The binder covers a mixed patch on the target's surface. One side is a loop running into a helix, offering nonpolar side chains, a histidine and some exposed backbone. The other is a strand edge and the loop after it, where an arginine brings positive charge. The target is the proteasome endopeptidase complex, the cell's large protein-degrading machine, and the sequence used here may be only part of it.

Target: MTTLAAIQGDGWCVIGCDSRASDESGRHIAMATHKIIENGPYLIAGAGSSRGSNIIQFGWRPPKPPNMVHLLDEFMTKKFIPEMRKSFVEAGYDMKEDGHAAEHDSIFLVAVRGVIYPIFEDYSWDRDVNSIYYAGSGSNIALGALEALNASRAKNPKQAEEYIRKAIAAAIKWDIFSGEPIVVKTQIGVRT

The binder is a 64-residue minibinder.

Starting binder: MKITKEMAKKYLEGSIENLKEQKGYSLEQLEEVYKENKKEYMDTMVEYNGGEKPDEKDLDIDLD

Two binder helices do most of the work. Helix 1 lies across both sides of the patch: its Y11 reaches the target's M68, V69, H70, V190 and T192, while its E21 pairs with the target's R191. Helix 2 sits over the target's N67, M68 and L71, using Y41, T44 and Y48. The structures are computer models, and every effect on binding is likewise a computed judgment, drawn from how a structure prediction model rates the interface; nothing here is measured. Each round starts from the best design so far, the parent.

The first round pairs E21→D+Y41→M. In summary, it is a predicted setback, and the parent stays. In the parent, E21 forms a salt bridge with the target's R191, and Y41 packs on N67 and M68 while hydrogen-bonding to the backbone of N67. The model no longer places either new side chain reliably. Methionine cannot make tyrosine's hydrogen bond, which may contribute, but the two mutations are not separated.

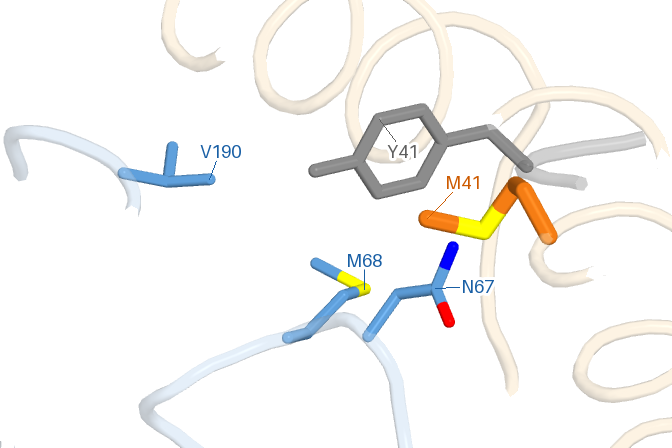
Y41→M on the binder, with the old side chain in gray, the new one in orange and the target's N67, M68 and V190 in blue. Each close-up shows one of several predicted models, with close polar atoms joined by dashes; the text goes by what most predictions agree on, which may be fewer bonds.

Next comes Y11→A, alone. Predicted binding is evaluated, and the mutation hurts it; the parent stays. Y11, in helix 1, packs on five target residues and hydrogen-bonds to H70 and to the backbone of V69 and H70. Alanine is too small to fill that space and has no polar group to offer, a likely reason for the loss. Its position is not predicted with confidence.

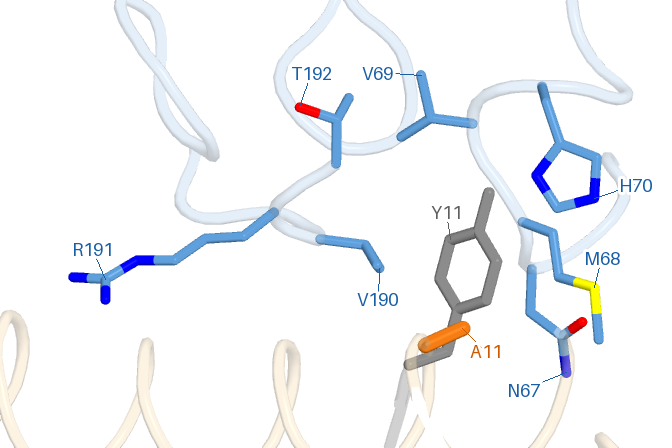
Y11→A on the binder, near the target's M68, V69, H70, V190 and T192.

E40→Y moves to helix 2. Its status: predicted affinity diminishes versus the parent, which is kept. E40 touches the target through its own backbone, hydrogen-bonded to N67. In principle any residue could offer that backbone, so the contacts do not explain the result, and the model gives no dependable placement for Y40.

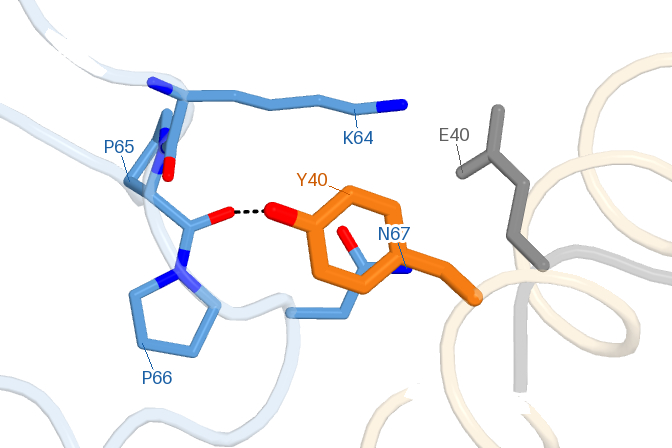
E40→Y on the binder, near the target's K64, P65, P66 and N67.

The following round combines E40→W+Y41→H. In summary, this is another predicted setback, and the parent stands. E40's backbone bond to N67 and Y41's contacts with N67 and M68 are both at stake, and neither new residue settles into a trustworthy pose. Histidine is smaller than tyrosine and may fill the space over M68 less well, though the pair cannot be untangled.

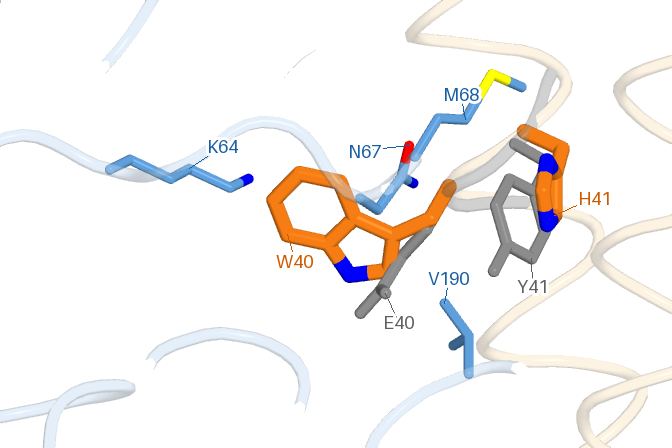
E40→W and Y41→H laid onto the earlier design's pose, near the target's K64, N67 and M68.

Y11→I returns to helix 1. Evaluated for predicted binding, it hurts, and the parent is unchanged. Isoleucine restores some of the nonpolar bulk that alanine lacks, yet it still cannot hydrogen-bond to H70 or to the backbone of V69 and H70. That suggests grease alone is not enough here, although the new side chain's position is uncertain.

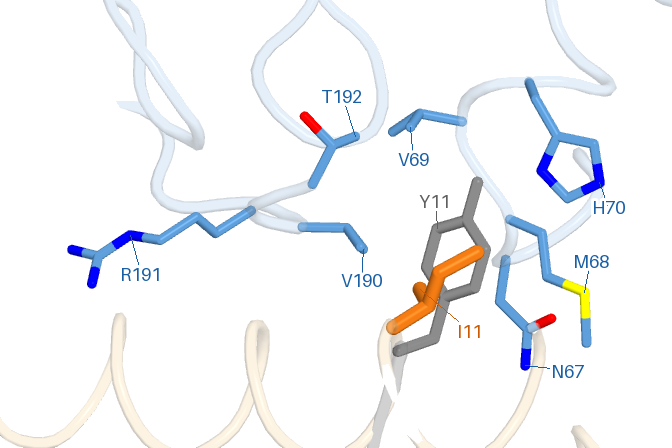
Y11→I on the binder, near the target's M68, V69, H70, V190 and T192.

Y41→L tests position 41 by itself. Its status: predicted affinity falls below the parent's, so the parent remains. Leucine could still pack near M68, but it has no hydroxyl to bond with the backbone of N67, and it lacks the ring. Losing that polar contact is a plausible cause. No reliable pose is available to show what leucine does instead.

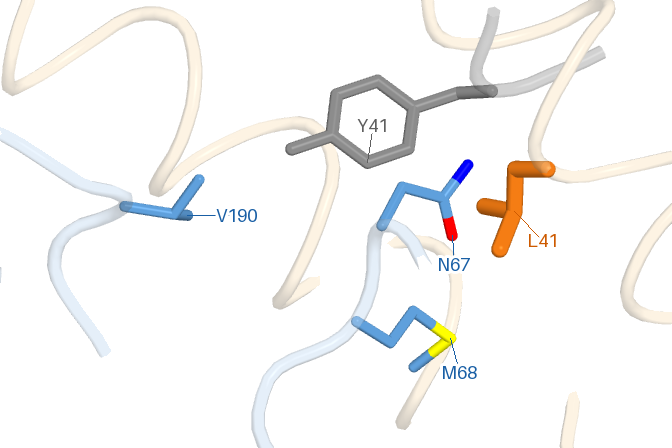
Y41→L on the binder, near the target's N67, M68 and V190.

M7→R+E17→K changes two helix 1 positions. In summary, it is a predicted setback, and the parent carries on. M7 packs on the target's H70, while E17 lies at the edge of R191 with only slight contact. A lysine at 17 would bring positive charge toward a positive arginine, which probably does not help. Neither replacement is confidently placed, and the round cannot say which matters more.

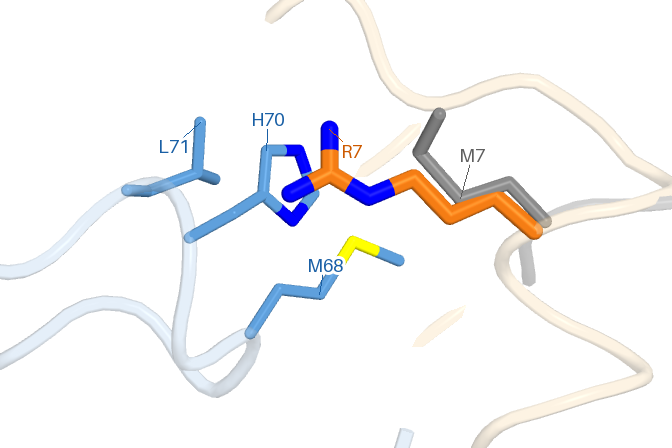
M7→R laid onto the earlier design's pose, near the target's M68, H70 and L71.

Y11→F+Y41→F trims two tyrosines. Predicted binding is evaluated, and the pair hurts it; the parent stays. Phenylalanine keeps the aromatic ring and loses only the hydroxyl, so this round asks what those hydroxyls are worth. Both tyrosines hydrogen-bond to target backbone, and losing those bonds is the natural suspect. The model is unsure where either phenylalanine sits, and the two effects remain combined.

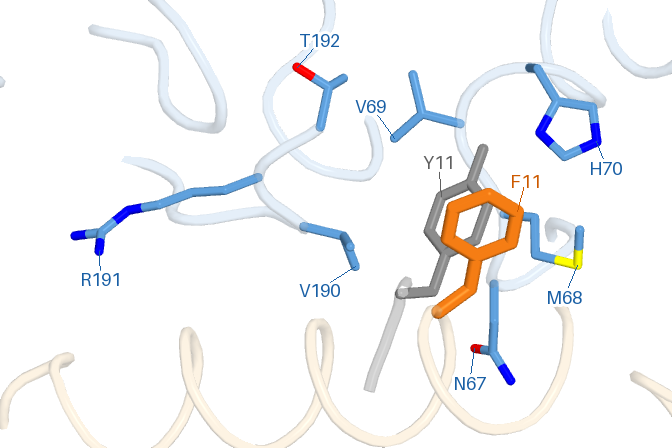
Y11→F on the binder, near the target's M68, V69, H70, V190 and T192.

Y11→M+Y41→H revisits the same two positions. Its status: predicted affinity diminishes versus the parent, which is retained. Methionine at 11 is long and nonpolar but cannot replace tyrosine's hydrogen bonds to V69 and H70, a likely weakness. H41 has already appeared in a losing pair. Again there is no firm pose for either residue, and no way to divide the blame.

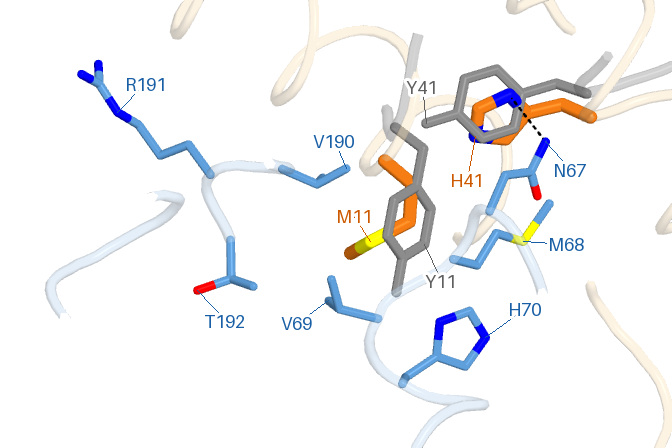
Y11→M and Y41→H on the binder, near the target's N67, M68, V69, H70 and V190.

Y11→E+T44→Y comes next. In summary, it is a predicted improvement and becomes the new parent. E11 gives up packing on H70 and T192 but still packs on M68, V69 and V190, and it keeps the hydrogen bonds to H70 and to the backbone of V69 and H70. In helix 2, T44 had bonded to N67 and packed on M68; Y44 packs on P66, M68 and L71 and bonds to the backbone of N67. Nearby, E17 gains a salt bridge with R191, M7 reaches M68, and N37 bonds to N67, while E40's backbone bond is lost. The larger aromatic surface at 44 may help, but neither mutation is isolated.

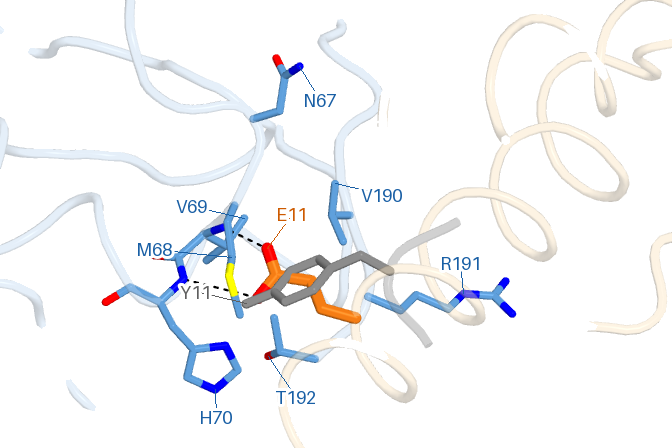
Y11→E on the binder, near the target's M68, V69, H70, V190 and T192.

E13→K+D64→N follows. Evaluated for predicted binding, the pair helps, and it becomes the parent. E13 is in helix 1 and D64 is at the tail end of the chain; neither has a steady target contact before or after. Both mutations remove negative charge, but the contacts do not explain the gain.

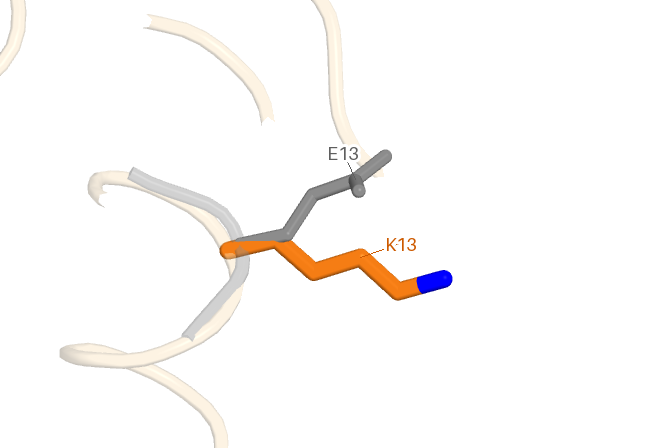
E13→K on the binder, with no target residue close enough to be drawn.

E11→A+L19→Q tests the new glutamate. Its status: predicted affinity drops far below the parent's, and the parent stays. E11 packs on M68, V69, V190 and T192 and hydrogen-bonds to the backbone of V69 and H70; A11 keeps only M68. L19 has no steady target contact, and Q19 merely grazes G189. The loss of E11's polar contacts is a reasonable explanation, though L19→Q may contribute.

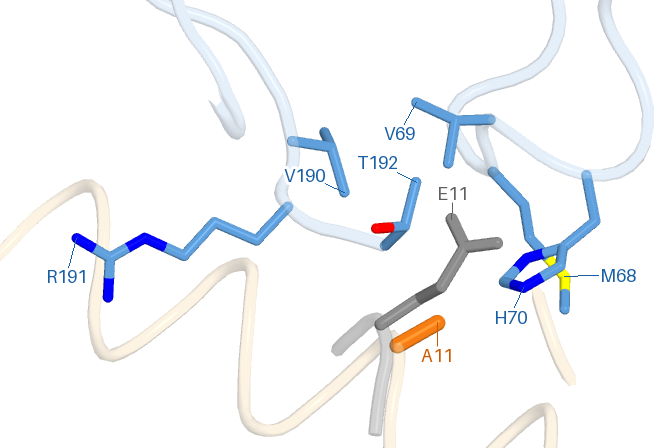
E11→A on the binder, near the target's M68, V69, H70, V190 and T192.

N37→Q+Y44→I works on helix 2. In summary, it is a large predicted setback, and the parent holds. N37 packs on and hydrogen-bonds to N67; Q37 has no steady contact. Y44 spans P66, M68 and L71 and bonds to the backbone of N67, whereas I44 keeps only M68. Elsewhere, E11 loses T192 and Y48 loses its hydrogen bond to E74. Isoleucine is smaller and cannot hydrogen-bond through its side chain, which fits the loss without isolating it.

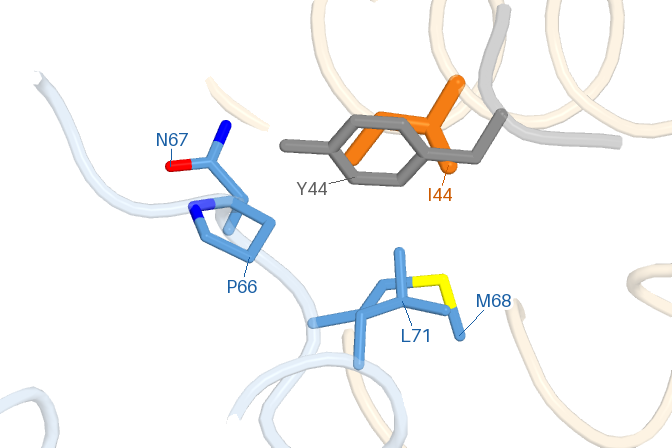
Y44→I on the binder, near the target's P66, N67, M68 and L71.

Q22→Y is a single mutation in helix 1. Predicted binding is evaluated, and the mutation helps it, giving a new parent. Q22 packs only on I188; Y22 packs on W12, N156, P157 and I188. A broad aromatic ring probably suits this largely nonpolar pocket better than glutamine's polar chain. Around it, G14's backbone bonds to that of R191, E17 packs on R191, and N18 trades the backbone of G189 for that of D10.

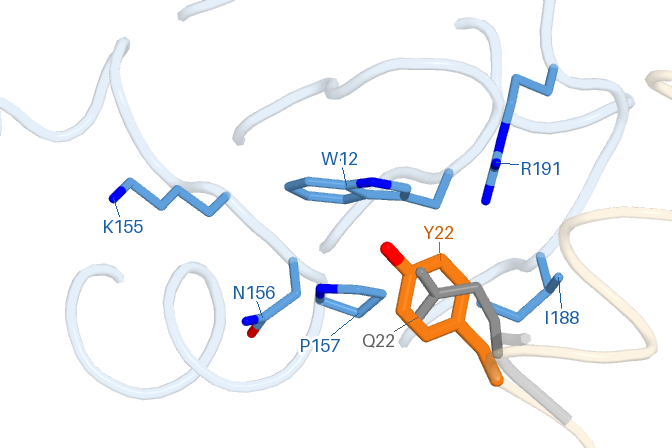
Q22→Y on the binder, near the target's W12, N156, P157 and I188.

L19→K tests position 19 alone. Its status: predicted affinity falls far below the parent's, which remains. L19 only brushes the target's I188, so the visible contacts do not account for so large a drop. Placing a charge where a nonpolar side chain sat may be costly, but K19 has no reliable pose to confirm it.

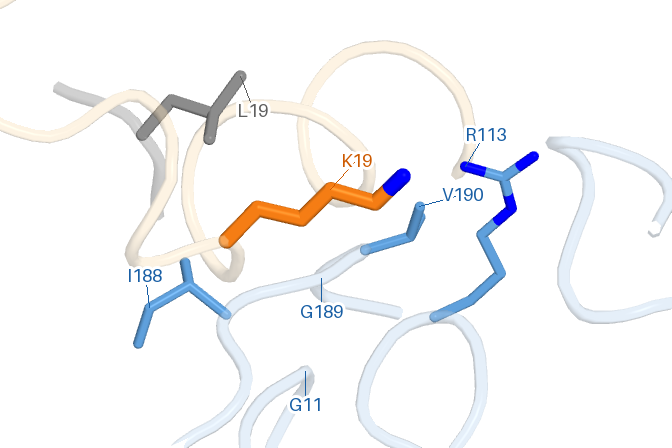
L19→K laid onto the earlier design's pose, near the target's R113, I188, G189 and V190.

K2→I+E21→F closes the series. In summary, it is a predicted setback, and the parent stands. K2 makes slight contact with H70, which I2 loses. E21's salt bridge with R191 disappears, and F21 finds no steady contact; E17 and N18 also stop packing on R191. E11 gains a bond to H70 and packing on V190, apparently too little to compensate. Losing the charge opposite R191 is the likelier cause, though K2→I is not ruled out.

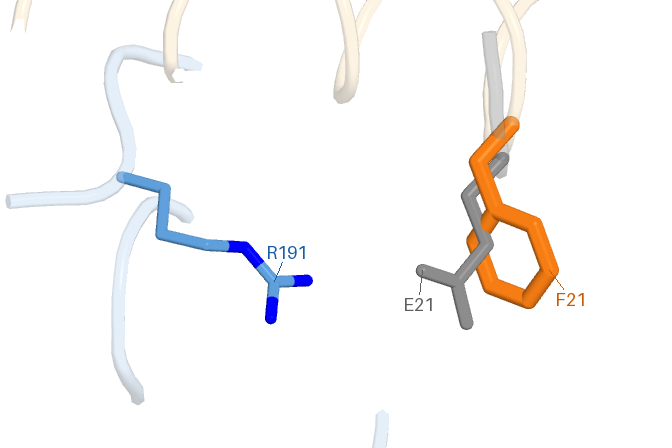
E21→F on the binder, near the target's R191.

The overall best is therefore the design from the Q22→Y round, carrying Y11→E, E13→K, Q22→Y, T44→Y and D64→N. It is predicted to be far better than the start, with a confidently modelled interface.

Final binder: MKITKEMAKKELKGSIENLKEYKGYSLEQLEEVYKENKKEYMDYMVEYNGGEKPDEKDLDIDLN

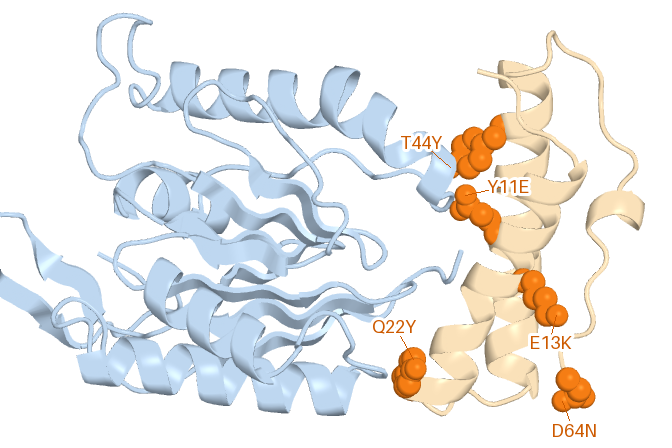
The whole final complex, with the target in pale blue, the binder in pale orange and the side chains that differ from the start as orange spheres.

What does this target want from a binder? Over V69 and H70, the predictions favor a side chain at position 11 that can hydrogen-bond: glutamate is in the best design, while alanine, isoleucine, phenylalanine and methionine all lose, some of them in pairs. Over N67 and M68, they favor tyrosine at 41; leucine loses alone, and the other replacements lose in company. Tyrosine at 44 looks useful across P66, M68 and L71, though it was never tested alone. At 22, a tyrosine against W12, P157 and I188 has the clearest support, as a single mutation. Facing R191, acidic residues at 17 and 21 fit the charge, but the mutations there always came with others. Leucine at 19 is best left alone, and so is glutamate at 40, which in the final model pairs with K64. The predictions advise against purely nonpolar side chains at 11, against positive charge near R191, and against judging a position by its visible contacts alone: 13, 19 and 64 show how little those can reveal.